Researcher: What surface does the binder cover on this target, a cytochrome c from Gammaproteobacteria?

Target: MPYKSKILWIFCSLHWTAVSGSAENNGEQLFLENCAECHQVDGKGIPNIYPALAGNELVQASGEDVALVLIIGRGEMPSFDGAISSEEMASIINYVRNSFGNKGESITGKSIESLQ

Starting minibinder: SELERMFAKLKKKVKKSKKIPKRALRLFKQLERRLPELEKKMAKPAPSPHEARMIRVQKRIMKRQMERLSEKLDRIINQ

Computed backbone of the complex, before any changes:
Amino acid sequence: MPYKSKILWIFCSLHWTAVSGSAENNGEQLFLENCAECHQVDGKGIPNIYPALAGNELVQASGEDVALVLIIGRGEMPSFDGAISSEEMASIINYVRNSFGNKGESITGKSIESLQ
Amino acid sequence: SELERMFAKLKKKVKKSKKIPKRALRLFKQLERRLPELEKKMAKPAPSPHEARMIRVQKRIMKRQMERLSEKLDRIINQ
Repeated sequence: MPYKSKILWIFCSLHWTAVSGSAENNGEQLFLENCAECHQVDGKGIPNIYPALAGNELVQASGEDVALVLIIGRGEMPSFDGAISSEEMASIINYVRNSFGNKGESITGKSIESLQ
Repeated sequence: SELERMFAKLKKKVKKSKKIPKRALRLFKQLERRLPELEKKMAKPAPSPHEARMIRVQKRIMKRQMERLSEKLDRIINQ
């Protein structure tokens, strides 16, 4: 077996990602990682299985109520308490409340922490 | 299973910790209650693709809950 060295490498040329950005509480990225498998990338859910976030009355009405859903869970949606931080929850909530045609005021990780 | 092994380690850390914050103890109790339920679901074929997805998501979340609680307890034990 000859070997090619293996030159695998070169991977290296990869550059890296310059994603060295600051600490990332990117709400879109967190939504994709934590929520979109069920609620879908476009927030439309799946009728009769996963509720839509797009145009959702609770989502538009209160960021704190959305936070309580994440903290406590609802029905088959599990609690995320202890799985994502209050700052990560705020990023997700602010993204969801301002995407998919929704509009809502921002909330802070600090206000979410006070609900826990 | 992996979750059972992780929980066993977590339980040992809870026993070593003399002053556990109430929220951390609450999370531990929730994990203790939920783990057998999730393991029962994982032991048999899911009845639908949506149930299979929910089980995968629940497993991922529980693993992360155990990991982050374990890290918090390590900081308390190592003070």

Modeller: Mostly loops, with acidic side chains around nonpolar patches. Binder helix 3 runs from target Ile49 and Tyr50, past Glu37 and Glu76, to Pro78, Phe80 and Ala83. Helix 2 reaches target Asp81 and Gln116. All structures and binding changes here come from computation, with no laboratory measurement behind them.

Researcher: The first step edits helix 3 with H50F/M54R/I61N/Q65R. How does it fare?

Modeller: It is expected to hurt badly, and the binder has no reliable placement. Originally, binder His50 touches target Ile49, Met54 touches Glu76, Ile61 rests on Pro78 and Phe80, and Gln65 hydrogen-bonds to the loop backbone. Polar asparagine may suit the proline and phenyl rings poorly, but no edit is isolated. The starting design remains the incumbent, the best so far.

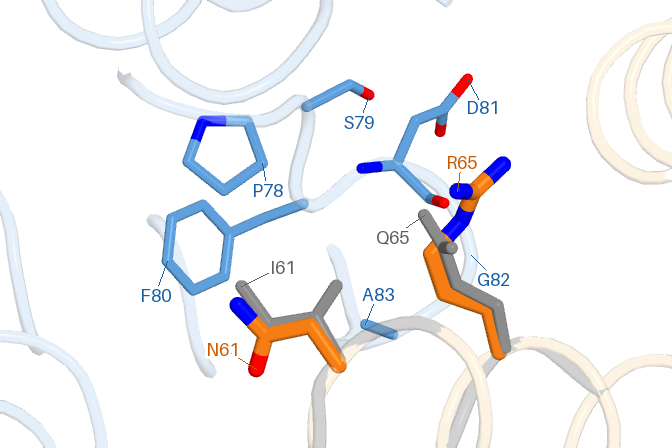
Q65R and I61N overlaid on the earlier pose near target Pro78 to Ala83, with old side chains gray, new ones orange and target residues blue. Throughout, dashed lines are the polar contacts of just the one model drawn; only those that persist from model to model count as bonds in the text.

Researcher: What about R23Y/R53F/R60F/R64F?

Modeller: This is predicted to destabilize the complex severely, leaving the pose uncertain. Binder Arg23 and Arg60 normally form salt bridges with target Asp81 and Glu37, while Arg53 and Arg64 hydrogen-bond to target Tyr50 and Asn34. Aromatic rings offer bulk but no positive charge, probably a poor exchange on this acidic surface.

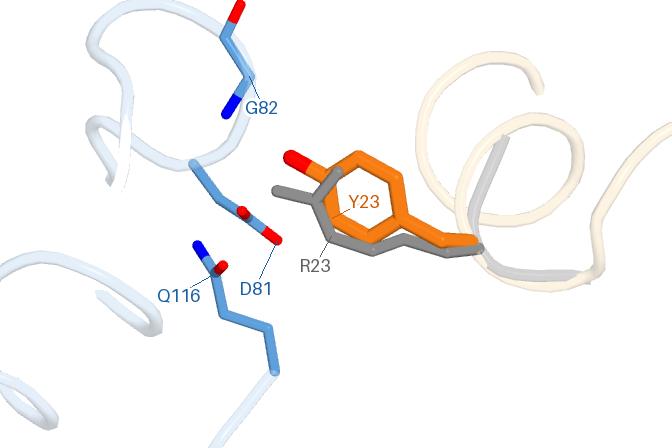
R23Y overlaid on the earlier pose beside target Asp81, Gly82 and Gln116.

Researcher: And R23K/R53F/R64Y/Q65Y?

Modeller: A large destabilization is predicted, without a dependable pose. Lysine preserves the charge at binder position 23, but rings replace Arg53, Arg64 and Gln65, all hydrogen-bond partners of the target. Crowding or lost polar contacts could be responsible.

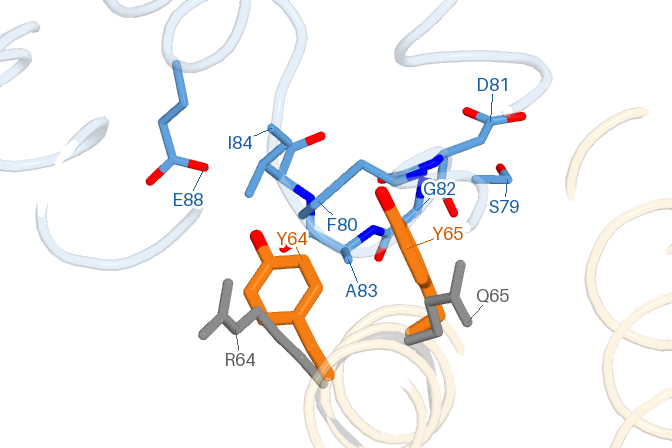
Q65Y and R64Y overlaid on the earlier pose near target Ser79 to Ile84 and Glu88.

Researcher: How does R23A/L27D/R53N/I61R compare?

Modeller: It is expected to hurt greatly, and its placement is unresolved. Binder Leu27 lies against target Asp81, so aspartate there could bring like charges together just as the Arg23 salt bridge disappears. Position 53 also loses reach, and position 61 its nonpolar side chain. The incumbent stands.

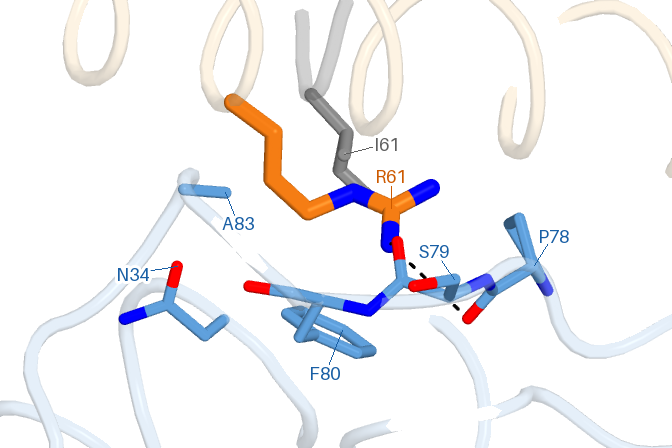
I61R near target Asn34, Pro78, Ser79, Phe80 and Ala83.

Researcher: What does H50W do alone?

Modeller: Essentially no change is predicted. The larger ring keeps target Ile49 and reaches target Tyr50, which also hydrogen-bonds to this residue's backbone. Binder Arg26 gains a salt bridge with Asp81, while Arg53 loses its hydrogen bond to target Tyr50. There seems to be room for a big ring, but the added contacts bring no clear gain, and the edit is not kept.

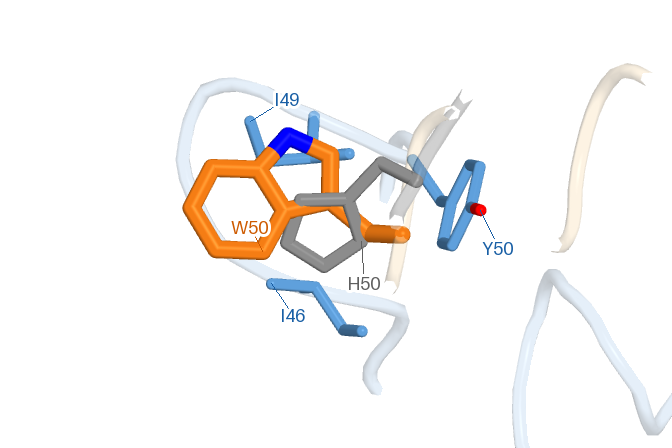
H50W beside target Ile46, Ile49 and Tyr50.

Researcher: And M54H, a turn further along helix 3?

Modeller: It is expected neither to help nor to hurt. Histidine touches target Glu76 just as methionine does, suggesting that this contact needs no particular sulfur chemistry. Binder Met54 stays.

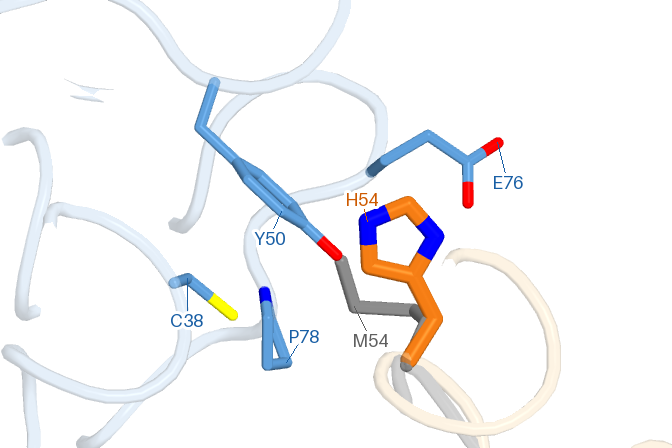
M54H among target Cys38, Tyr50, Glu76 and Pro78.

Researcher: What happens with H50V?

Modeller: Valine is expected to hurt. It still touches target Ile49, while binder Arg53 loses its hydrogen bond to target Tyr50. Tryptophan loses that bond too without a penalty, so perhaps a broad ring compensates in a way that a short, branched side chain cannot. The incumbent is unchanged.

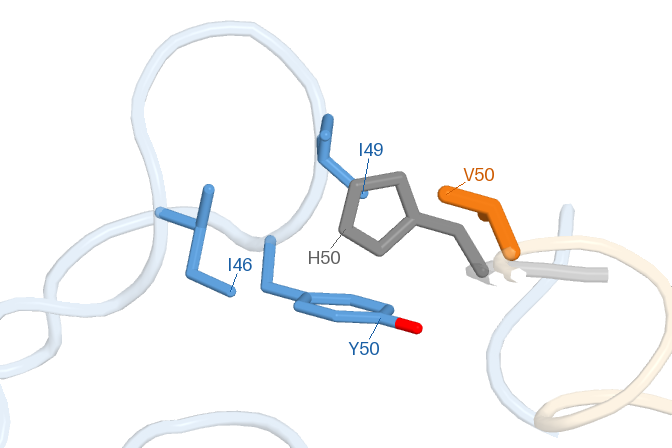
H50V beside target Ile46, Ile49 and Tyr50.

Researcher: What is the prediction for M54P?

Modeller: It is predicted to stabilize the complex and becomes the incumbent. Proline retains the contact with target Glu76 and adds target Tyr50, while binder Gln58 gains a hydrogen bond to the Glu76 backbone. Proline often disrupts helices, but this position is near the start of helix 3, and its compact ring may allow a closer fit than methionine or histidine.

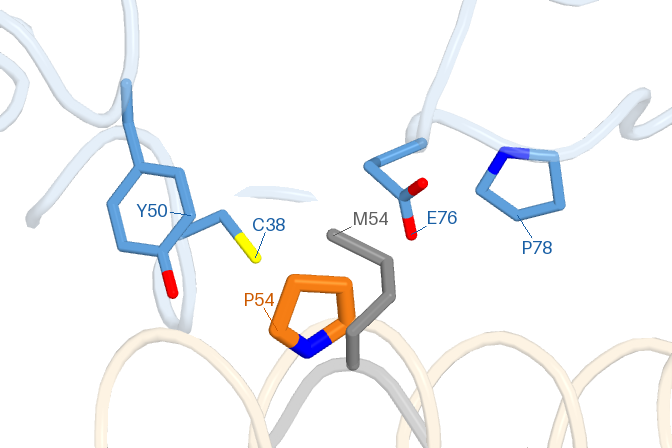
M54P among target Cys38, Tyr50, Glu76 and Pro78.

Researcher: On that background, what about H50Y/E51R/Q65A/E71R?

Modeller: The set is expected to help, and all of it joins Pro54 in the incumbent. Binder Tyr50 keeps the contacts histidine now makes with target Ile46 and Ile49, retains the backbone hydrogen bond to target Tyr50, and also leans against that residue. Arg51 forms a salt bridge with target Glu76, where the starting glutamate brought a like charge close. Ala65 still touches target Ala83 but gives up glutamine's hydrogen bonds, and Arg71 makes no lasting contact. The ring and the charge pairing are plausible contributors, though their shares cannot be separated.

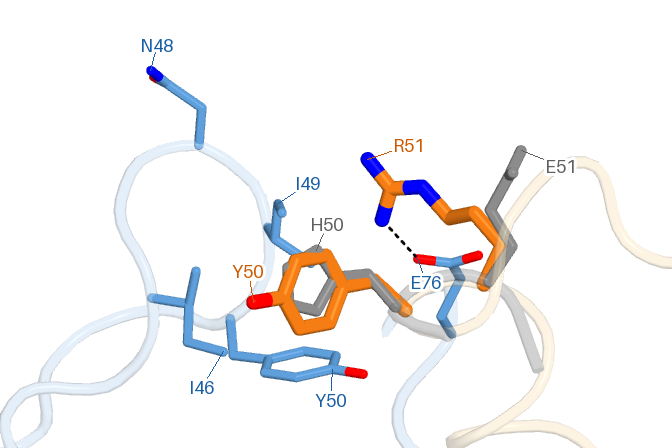
H50Y and E51R near target Ile46, Asn48, Ile49, Tyr50 and Glu76.

Researcher: Does K16A, in helix 1, matter?

Modeller: The prediction is about level with the incumbent. Neither lysine nor alanine steadily touches the target, which fits that result. Binder Lys16 stays.

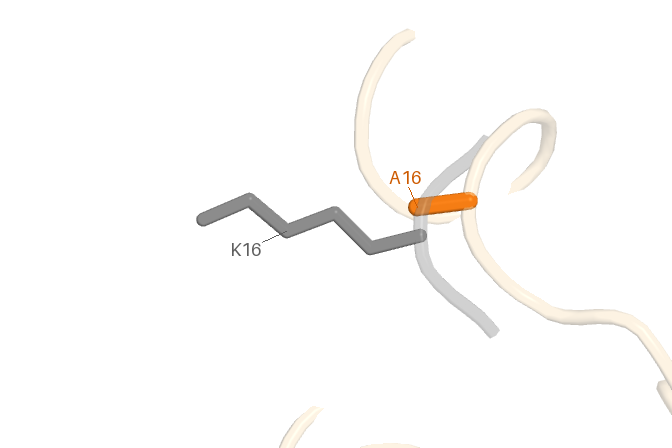
K16A, with no target residue close enough to draw.

Researcher: How about R23Y/Y50R/R51L/Q58F?

Modeller: Together they are predicted to destabilize the complex strongly. Binder Tyr23 offers target Asp81 a hydrogen bond in place of a salt bridge. Leu51 cannot pair with target Glu76; Arg50 takes over that pairing but loses the packing against target Ile46 and Tyr50. Phe58 touches Pro78 as glutamine does. In helix 2, Arg26 gains a salt bridge with Asp81, but it and Arg34 lose hydrogen bonds. Rebuilding salt bridges from other positions apparently cannot make up for the losses, and the set is dropped.

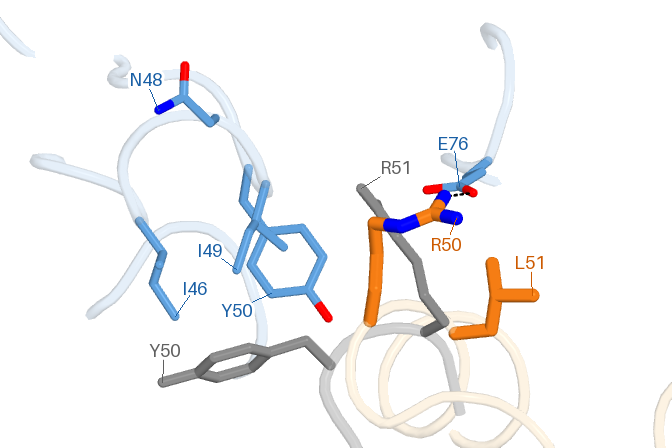
Y50R and R51L near target Ile46, Asn48, Ile49, Tyr50 and Glu76.

Researcher: What does R34K do in helix 2?

Modeller: It should make little difference to predicted stability. Binder Arg34 hydrogen-bonds to target Ser79 and the Ile72 backbone, and lysine keeps only Ser79. The Ile72 bond therefore looks dispensable, although arginine stays in the incumbent.

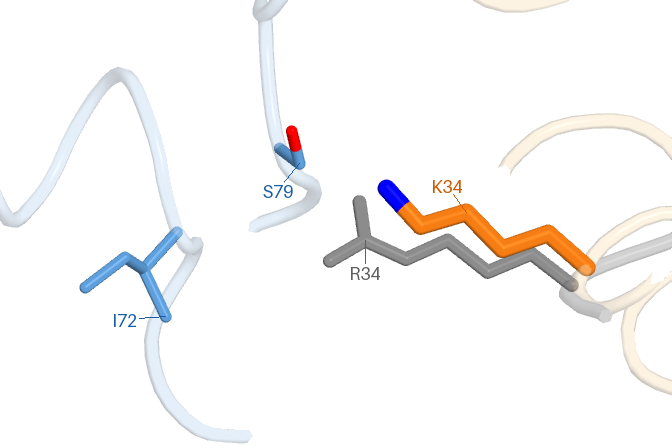
R34K beside target Ile72 and Ser79.

Researcher: And R34Y/Y50K/R53Y/Q58E?

Modeller: That is expected to hurt considerably, and it is not carried forward. The binder shifts, and its Tyr34 has no steady partner. Lys50 keeps the target isoleucines but stops packing against target Tyr50. Tyr53 loses arginine's contact with target Cys38 and its hydrogen bond to the Glu37 backbone. Glu58 still touches Pro78, but adds negative charge facing an acidic target. Any of these might drive the shift.

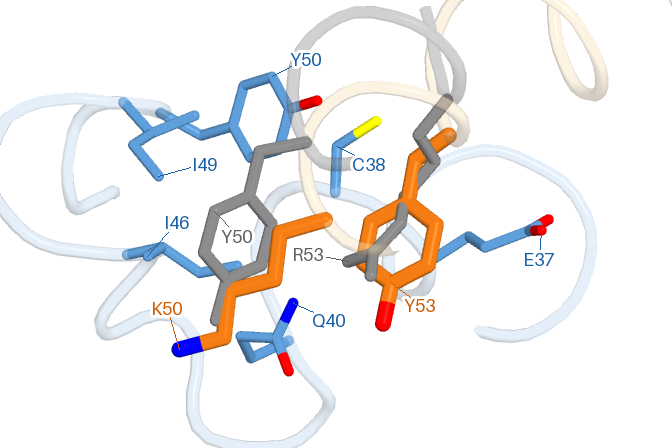
R53Y and Y50K near target Glu37, Cys38, Gln40, Ile46, Ile49 and Tyr50.

Researcher: What comes of L27A/R53A/R64A/R68L?

Modeller: Severe destabilization is predicted, with no trustworthy pose. In the incumbent, binder Leu27 covers target Asp81 and Gly82, while Arg53, Arg64 and Arg68 hydrogen-bond to target Glu37, Asn34 and Gly82, respectively. Arginine supplies both a polar tip and a long stem for packing, and these shorter, uncharged replacements probably leave gaps and unpaired groups.

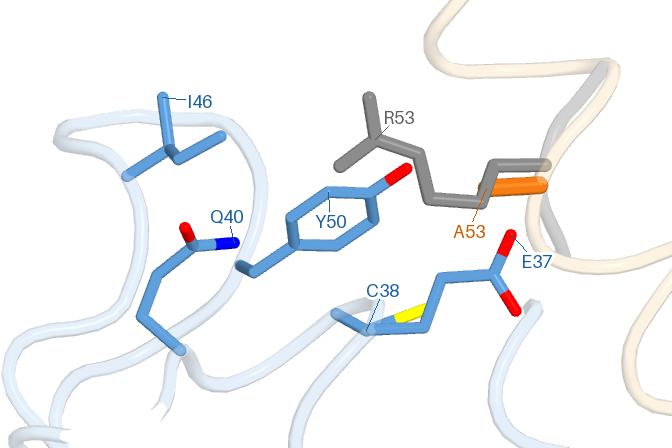
R53A near target Glu37, Cys38, Gln40, Ile46 and Tyr50.

Researcher: And L27F by itself?

Modeller: This one edit is expected to hurt a great deal, so binder Leu27 stays. Phenylalanine still touches target Asp81 and Gly82, but binder Arg23 trades its salt bridge with Asp81 for a hydrogen bond to Gln116. Arg34 also loses its Ile72 bond, though R34K suggests that alone costs little. The rigid ring may crowd the loop and disturb the neighbouring charge pair.

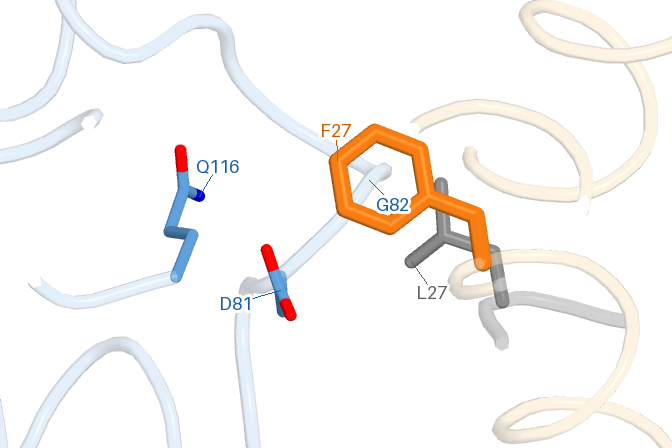
L27F beside target Asp81, Gly82 and Gln116.

Researcher: How does Y50I/R51T/P54W/A65P do?

Modeller: It is predicted to destabilize the complex sharply, and no convincing pose emerges. The edits remove the binder's ring near target Ile49 and its charge facing Glu76, and put a bulky tryptophan where proline fits. Pro65, near target Ala83 in the incumbent's pose, falls mid-helix and could kink it. These possible causes cannot be told apart.

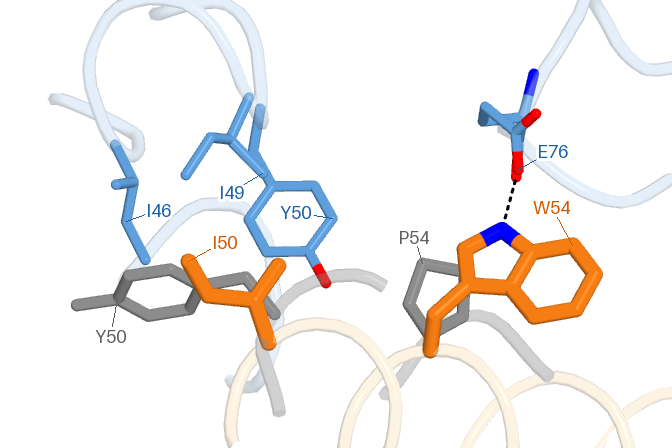
Y50I and P54W near target Ile46, Ile49, Tyr50 and Glu76.

Researcher: What about E39M, in helix 2?

Modeller: No appreciable effect is expected, and the edit is not kept. Neither side chain holds a contact with the target, so removing this negative charge seems to matter little.

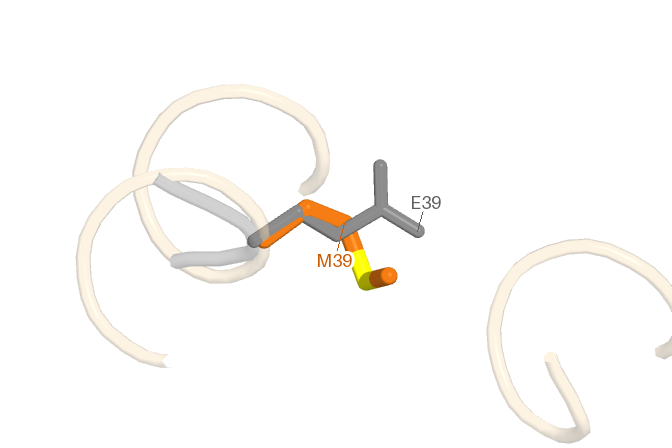
E39M, with no target residue near enough to show.

Researcher: Which design comes out best overall?

Modeller: The one carrying H50Y/E51R/M54P/Q65A/E71R. It is predicted to form a more stable complex than the start, with a confidently modelled interface.

Final design: SELERMFAKLKKKVKKSKKIPKRALRLFKQLERRLPELEKKMAKPAPSPYRARPIRVQKRIMKRAMERLSRKLDRIINQ

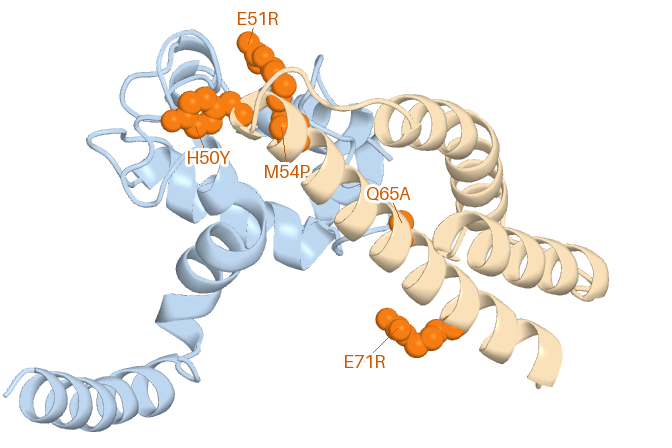
The whole final complex, with the target pale blue, the binder pale orange and the side chains changed from the start as orange spheres.

Researcher: So what does this target want from a binder?

Modeller: The predictions favor positive charges facing its acids, with well-sized side chains packed between them. In helix 3, that means an aromatic ring at binder position 50 against target Ile46, Ile49 and Tyr50, a compact proline at 54, and nonpolar Ile61 against Phe80. Binder Arg51 pairs with target Glu76, Arg53, Arg56 and Arg60 gather around Glu37, and Arg64 and Arg68 hydrogen-bond to Asn34 and the Gly82 backbone. In helix 2, Arg23 and Leu27 meet target Asp81, while arginine or lysine at 34 reaches Ser79.

The predictions argue against phenylalanine at binder position 27, valine at 50, and replacing the interface arginines wholesale. Acids facing the target's acids and a mid-helix proline also look risky, but those warnings, like most of the individual arginine roles, rest on combined edits and modelled contacts.